Designing a minibinder for a type I restriction-modification specificity protein

The starting design is a 71-residue helical minibinder set against a type I restriction modification DNA specificity domain-containing protein from an uncultured Dialister species, possibly just one domain of it.

Target sequence: MFGNLPENFKHETVELGKIADMFSGGTPSSKHPEYYGDKYPFVTTPCLGKNYISETDAVNWLSELGVEKSSTHIIPAYSVMYGSRVGVGKSSINTCEMCTNQDILSFFNIDTEKYDLLFIKKVMDQYFDYIVIQKRGSTIKGVPSDIVKALKIPMVPIDEQKMFAAFTEQSDKSK

Starting binder: MSDEEYRRMIRALAREFYELMRKYPPSPSDDPDRLDFLARLVFKDFAKRNGMENNPEDLEEFLEAFRERRR

Predicted complex (target, then binder):
């Protein structure tokens, strides 16, 4: 199940798609400069990788009109963003509302009383080798969203997820 | 990174995880499979962040250092 993990986990699991809602994104047409502005941060997969991203990681900004006239979505803060096409396997947690291009799947409305977002991100990161194998076609077509939704999240007690997350944050700061 | 330097980092990681684990009370049953899963996740994340291969001998050194502190 976990690509780089050598042993079977004996814990019950839940599919990511069963604990989160999901949007994909879109890119407003560059032929319309009025679709770009200063309202909503816009991210693409090169922006992903850090545990947390904010508006300072945005590559561009959209106007209200750009969001309205494209297939992108305003993703609520504290969602798990995951690269599924170009930049497959990169992930981050957004700390503010933002929009994404079509290469990013955003998992939101996760019940944080049951699931720690950083724990989820790090578990998803361990599936990298599996996800790379699941890419289809000879080009950068990406992995289907149903494959990402089916990723299994171990049902570890929330206090233990928080212990892991606290350790990860402490270790990152000592860098 | 020298092998000695990397070994010191592995042992420091085990110490840091053990010390944090003491702050977050474990389940009274102390399920060994759950602790094993979490420890492995800690090490795999560490290795990835440092550009190191997730090799079984390094993982086992981490786990042994962690177990020694629990005694």
């Amino acid at each position: 199940m976990f690509g780089n993990l050598p042993e079977n986990f004996k814990h019950e699991t839940v599919e990511l798609g069963k604990i989160a809602d999901m949007f994909s994104g879109g890119t407003p047409s560059s032929k319309h400069p009025e679709y770009y502005g200063d309202k909503y941060p816009f991210v693409t997969t090169p922006c992903l990788g850090k545990n947390y991203i904010s508006e300072t990681d945005a590559v561009n900004w959209l106007s209200e009109l750009g969001v309205e006239k494209s297939s992108t979505h305003i993703i609520p803060a504290y969602s798990v963003m995951y690269g599924s096409r170009v930049g497959v396997g990169k992930s981050s947690i957004n700390t503010c509302e933002m929009c994404t291009n079509q290469d990013i799947l955003s998992f939101f409305n996760i019940d944080t009383e049951k699931y720690d977002l950083l724990f989820i991100k790090k578990v998803m990161d361990q599936y990298f080798d599996y996800i790379v194998i699941q890419k289809r076609g000879s080009t950068i077509k990406g992995v289907p969203s149903d494959i990402v939704k089916a990723l299994k999240i171990p049902m570890v007690p929330i206090d233990e997820q928080k212990m892991f997350a606290a350790f990860t944050e402490q270790s990152d700061k000592s860098k | 990174m020298s092998d000695e330097e990397y070994r010191r980092m592995i042992r420091a990681l085990a110490r840091e995880f053990y010390e944090l684990m003491r702050k977050y009370p474990p389940s009274p049953s102390d399920d060994p499979d759950r602790l094993d899963f979490l420890a492995r996740l800690v090490f795999k994340d560490f290795a990835k962040r440092n550009g190191m291969e997730n090799n079984p001998e390094d993982l086992e050194e981490f786990l042994e250092a962690f177990r020694e502190r629990r005694r």

The binder's first helix rests on the target's Met163 and Phe167. Its second helix lays Phe37, Leu38, Leu41 and Val42 across a hydrophobic surface that includes the target's Phe9, Phe119, Val156 and Phe164, with salt bridges at either end. All structures and binding effects here are computed, not measured. Every change is made to the binder's current lead, which at first is the starting design.

1. Is Phe37 to Trp worth making, given that this second-helix residue lies against the target's Phe9, Phe119, Pro154 and Val156? Probably, yes: a gain in binding is predicted, and the variant becomes the current lead. Trp37 keeps Phe9 and Pro154, trades the other two for the target's Leu5 and Pro6, and hydrogen-bonds to the Pro6 backbone. The larger ring and its NH group, which Phe lacks, likely help secure this stretch of the target.

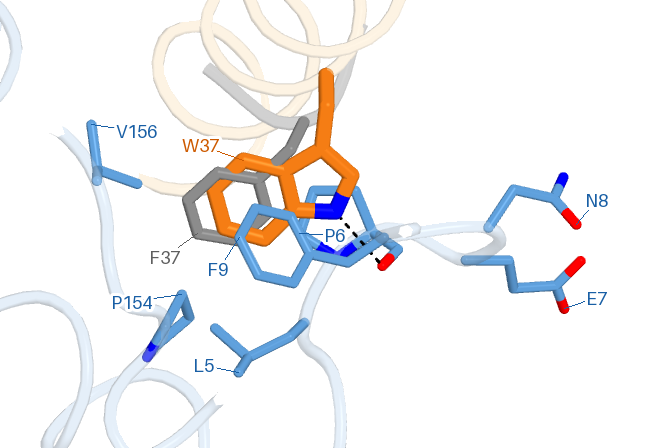
Phe37 to Trp near the target's Leu5, Pro6, Phe9 and Pro154, with the old side chain gray, the new one orange and target residues blue. Each close-up shows one of several predicted models, with close polar atoms joined by dashes; only those that persist from model to model count as bonds in the text.

2. Loop residue Tyr24 touches the target's Met163, while Lys44 meets its Asn4 backbone, Leu5, Pro6 and Gln126. True or false: Tyr24 to Phe, Trp37 to Phe and Lys44 to His together alter binding very little? True, as modelled, and the current lead stays. Phe24 keeps Met163, His44 lies against the target's Asp125 and Gln126, and Phe37 loses the hydrogen bond but regains Phe119 and Val156. Gains and losses may cancel.

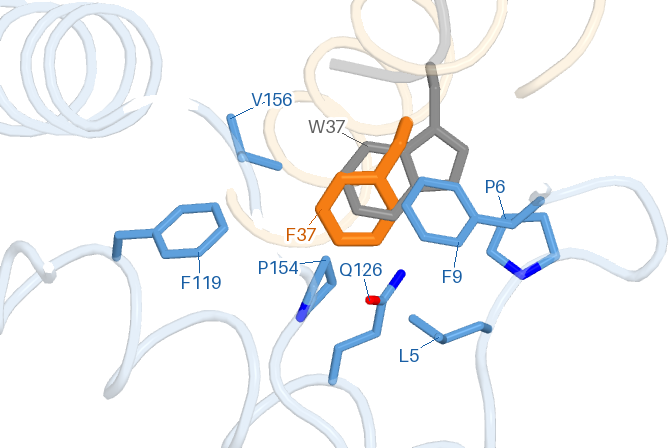
Trp37 to Phe among the target's Leu5, Pro6, Phe9 and Phe119.

3. Glu16 rests on the target's Phe167, Asp45 pairs with its Lys122, and Arg49 bonds to its Ser171 and Asp172. Is combining Glu16 to Ser, Asp45 to Glu and Arg49 to Lys a gain, a loss or neutral? A predicted loss, with no reliable placement of the binder. Keeping the charges at 45 and 49 is not enough here, though no single change can be blamed.

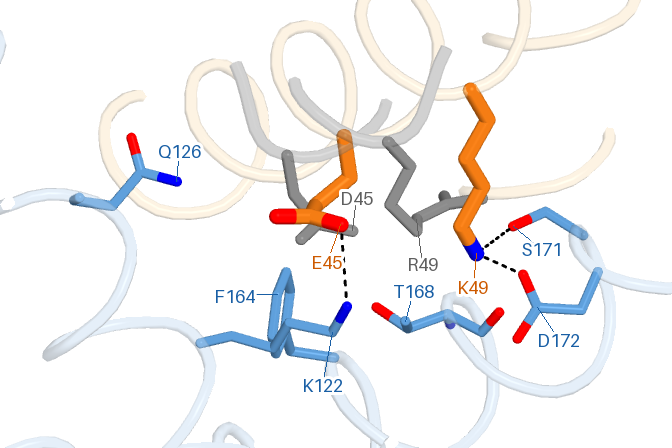
Arg49 to Lys and Asp45 to Glu near the target's Lys122, Ser171 and Asp172.

4. Leu13, in the first helix, leans on the target's Phe167. Should Leu13 to Phe be a priority? No, predicted binding falls sharply, and no dependable complex emerges. An aromatic ring may be too bulky for the space that leucine fills.

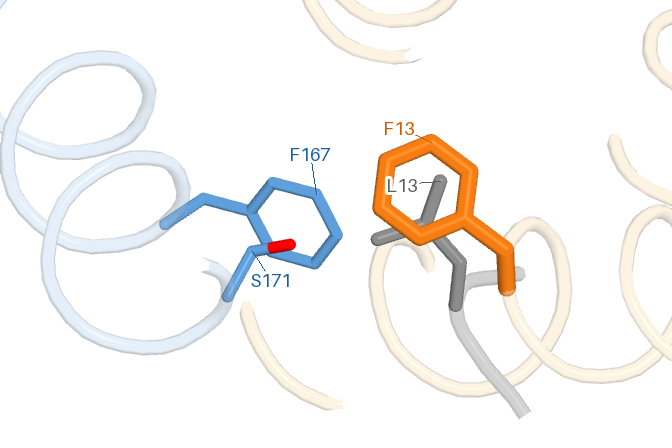
Leu13 to Phe beside the target's Phe167 and Ser171.

5. In the current lead, loop residue Asp31 hydrogen-bonds to the target's His11. Is Asp31 to Ser worth trying? Probably not; a large drop in binding is predicted, and the binder's position becomes uncertain. Serine is shorter and uncharged, so it may be a poor partner for the histidine.

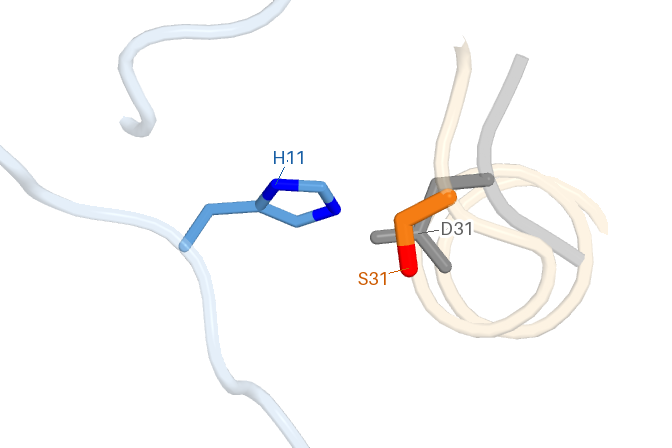
Asp31 to Ser beside the target's His11.

6. Besides its bonds to the target's Ser171 and Asp172, Arg49 sits near the like-charged Lys122. True or false: Arg49 to Glu makes little difference to binding? True, by prediction, so the current lead is kept. Glu49 forms a salt bridge with Lys122 but approaches the target's acidic Asp125 and Asp172. This mixed patch seems to offer either charge both attraction and repulsion.

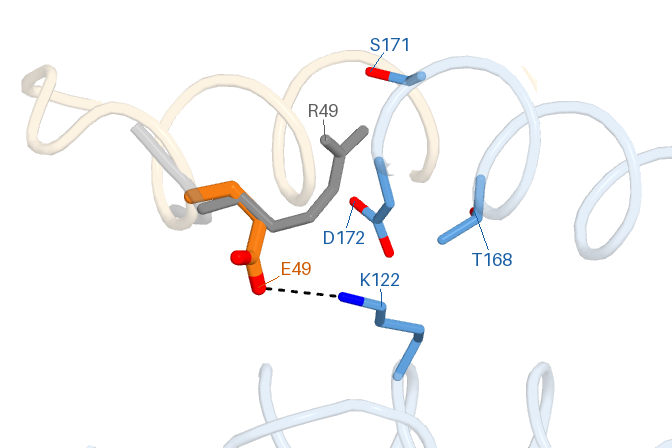
Arg49 to Glu near the target's Lys122, Ser171 and Asp172.

7. Asp33, early in the second helix, forms a salt bridge with the target's Lys10. Would you label Asp33 to Asn a gain, a loss or neutral? A large predicted loss, leaving no trustworthy pose. Asparagine keeps the size but drops the charge, which suggests that the charge matters.

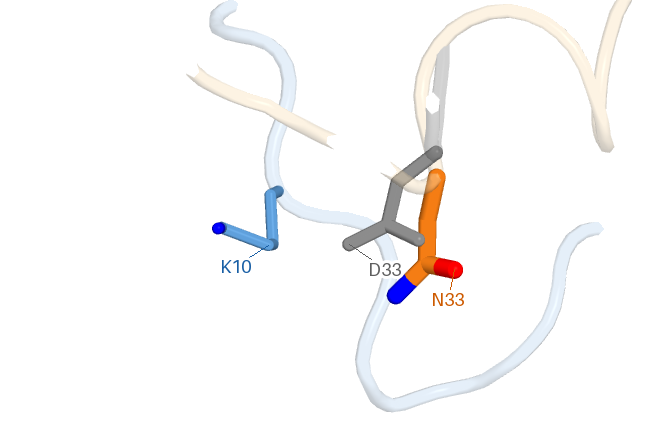
Asp33 to Asn beside the target's Lys10.

8. Tyr24 touches the target's Met163, Arg34 pairs with its Glu160 and contacts His11 and Pro157, and Trp37 holds its Pro6 region. Should Tyr24 to Leu, Arg34 to Phe and Trp37 to Gln be prioritized as a set? No, computed binding is far weaker, with no convincing placement. Removing both a salt bridge and a large ring is a plausible cause, but the effects cannot be separated.

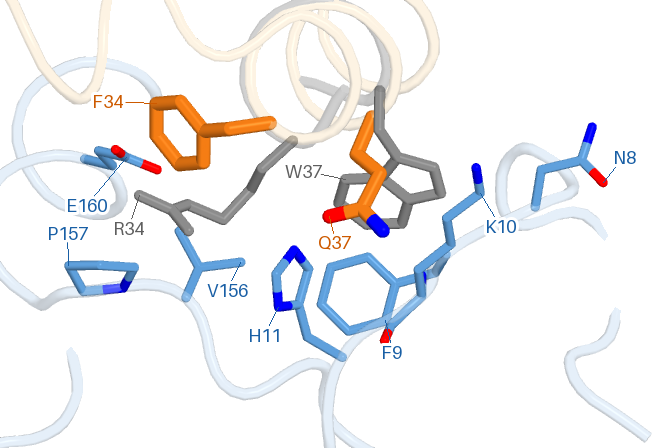
Arg34 to Phe and Trp37 to Gln, laid onto the earlier design's pose near the target's Phe9, His11 and Glu160.

9. Asp33 pairs with the target's Lys10, Leu38 sits against its Val156 and Glu160, and Lys44 reaches its Asn4 to Pro6 stretch. Are Asp33 to Trp, Leu38 to Tyr and Lys44 to Tyr worth making together? Probably not; binding is expected to fall steeply, and the pose is unresolved. Three large rings may crowd the interface, and the charge at 33 is gone again.

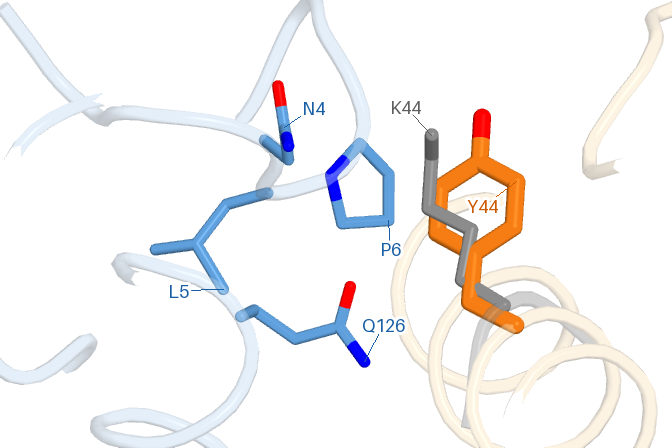
Lys44 to Tyr, laid onto the earlier design's pose near the target's Asn4, Leu5, Pro6 and Gln126.

10. True or false: Arg49 to Val, replacing the partner of the target's Ser171 and Asp172, hardly affects binding? True, in the prediction, and the current lead stands. Val49 only grazes the target's Lys122, Asp172 and Lys175. Together with the Glu result, this suggests that the arginine's bonds contribute little overall.

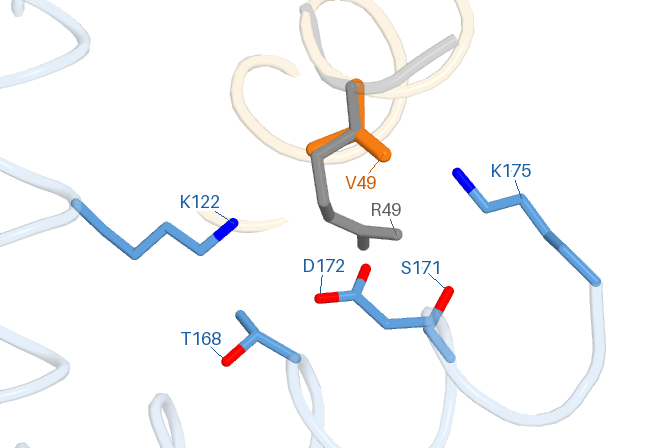
Arg49 to Val near the target's Lys122, Asp172 and Lys175.

11. Asp31 bonds to the target's His11, and Val42 nestles against its Phe164 and Phe167. Is Asp31 to Glu with Val42 to Ile a gain, a loss or neutral? A heavy predicted loss, without a credible complex. Each side chain grows by just one carbon, so at least one site may need a close fit.

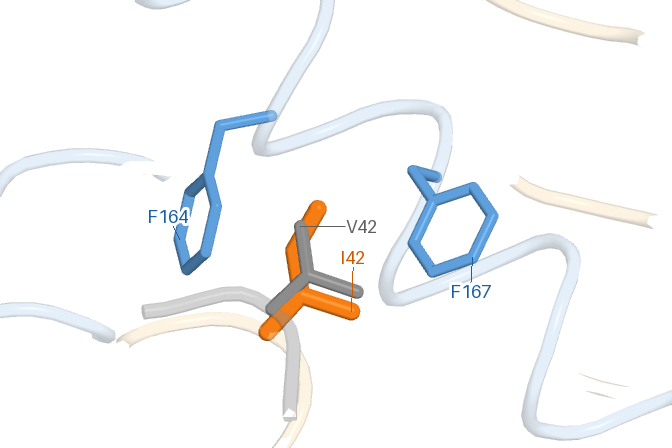
Val42 to Ile beside the target's Phe164 and Phe167.

12. Glu16 rests on the target's Phe167, Leu35 skims its Glu160, and Lys48 touches its Asp125. Does a variant with Glu16 to Tyr, Leu35 to Val and Lys48 to Tyr deserve priority? No, modelled binding drops a long way, and the binder finds no clear position. Added bulk or valine's weaker preference for helices could contribute, but neither is isolated.

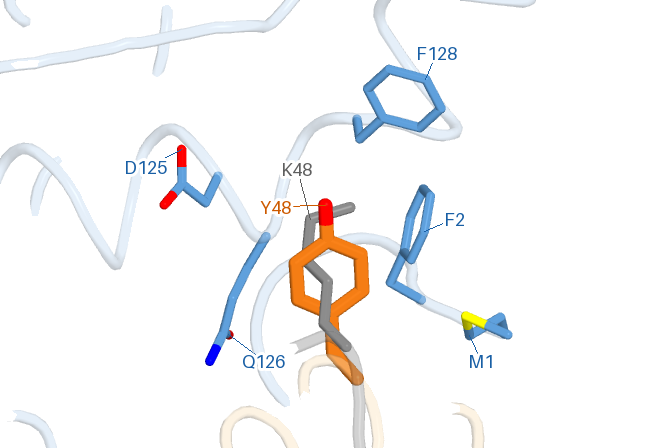
Lys48 to Tyr near the target's Phe2, Asp125 and Gln126.

13. Arg40 touches the target's Pro6, and Lys44 contacts its Asn4 backbone, Leu5, Pro6 and Gln126. Is Arg40 to Lys with Lys44 to Leu worthwhile? Probably, yes; binding is predicted to improve, and this becomes the current lead. Both new side chains, along with Leu41, meet the target's Leu5, and Trp37's hydrogen bond moves to the Leu5 backbone. A hydrophobic cluster around that leucine may explain the gain, which belongs to the pair.

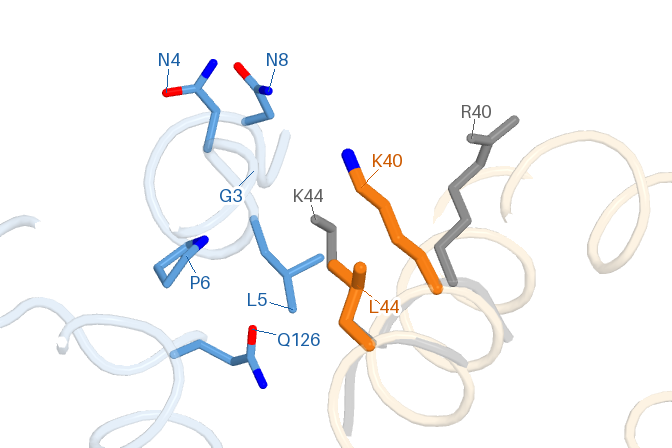
Lys44 to Leu and Arg40 to Lys near the target's Asn4, Leu5 and Pro6.

14. The binder's Met9, in the first helix, has no lasting contact with the target. True or false: Met9 to Arg leaves binding much the same? False; predicted binding deteriorates badly. Arg9 makes no lasting contact either, while Tyr24 loses the target's Met163 and Lys40 loses its Leu5. The contacts do not explain so large a drop, so the effect may be indirect.

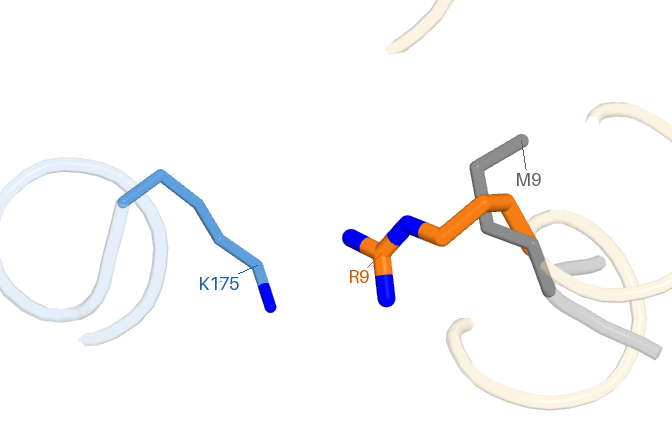
Met9 to Arg, shown with the target's Lys175.

15. Trp37 now bonds to the target's Leu5 backbone and presses against Leu5, Phe9, Phe119 and Pro154. Is Trp37 to Val a gain, a loss or neutral? A predicted loss. Val37 touches the target's Phe9, His11 and Pro154, the hydrogen bond disappears, and the whole binder shifts. Valine is probably too small to span this surface.

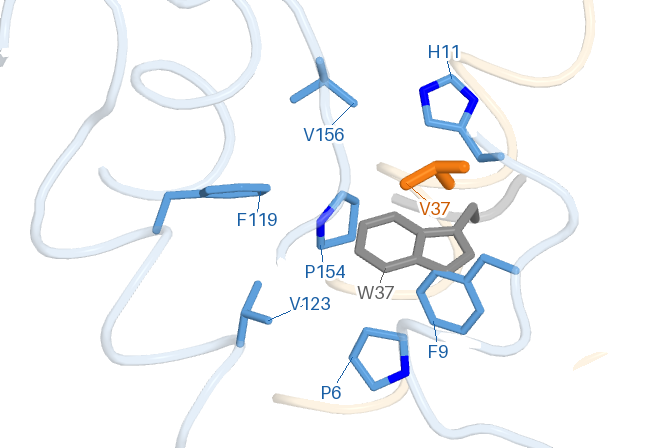
Trp37 to Val among the target's Phe9, His11, Phe119 and Pro154.

16. Tyr24 touches the target's Met163, Leu35 skims its Glu160, and Pro56, in the third helix, makes no regular contact. Should Tyr24 to Leu, Leu35 to Met and Pro56 to Arg be prioritized together? Yes, predicted binding rises greatly, making this the current lead. Leu24 lies against the target's Asp159, Glu160 and Met163, while Met35 and Arg56 add no real contacts. A snugger fit at 24 may help, but the credit cannot be divided, and Leu24 also appeared in variant 8 with very different results.

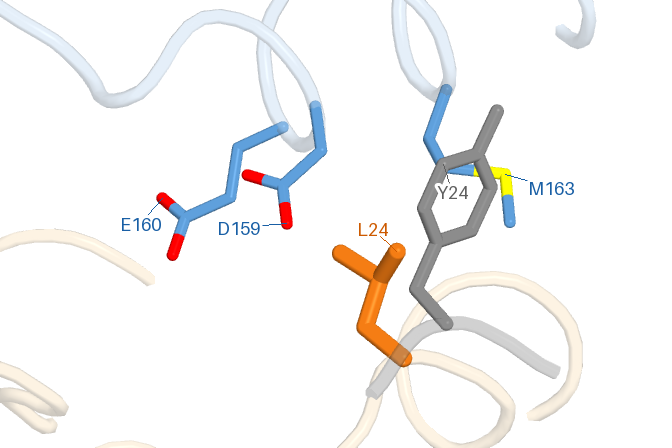
Tyr24 to Leu near the target's Asp159, Glu160 and Met163, with the old binder laid onto the new pose.

Variant 16 is the best design overall, with a confidently modelled interface and far better predicted binding than the start. It carries Trp37, Lys40, Leu44, Leu24, Met35 and Arg56.

Final binder: MSDEEYRRMIRALAREFYELMRKLPPSPSDDPDRMDWLAKLVFLDFAKRNGMENNREDLEEFLEAFRERRR

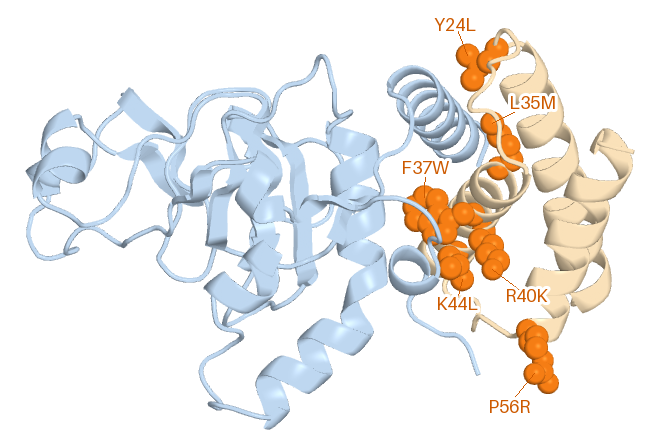
The final complex, with the target pale blue, the binder pale orange and side chains that differ from the start as orange spheres.

The predictions favor a large aromatic residue at binder position 37, preferably Trp, covering the target's Leu5, Pro6, Phe9, Phe119 and Pro154. Beside it, they favor Lys40 and Leu44 together around the target's Leu5. Aliphatic side chains at binder positions 13, 38, 41 and 42 complete the hydrophobic face over the target's Val156, Phe164 and Phe167. Leu24, accompanied by Met35 and Arg56, suits the edge near the target's Met163.

At the rim, the predictions favor keeping Asp31 for the target's His11 and Asp33 for its Lys10. The binder's Arg34 and Asp45 keep salt bridges to the target's Glu160 and Lys122, though neither is changed alone, and position 49 accepts Arg, Glu or Val. The predictions argue against Phe at 13, Val at 37, Ser at 31, Asn at 33, Arg at 9, and adding several bulky rings at once.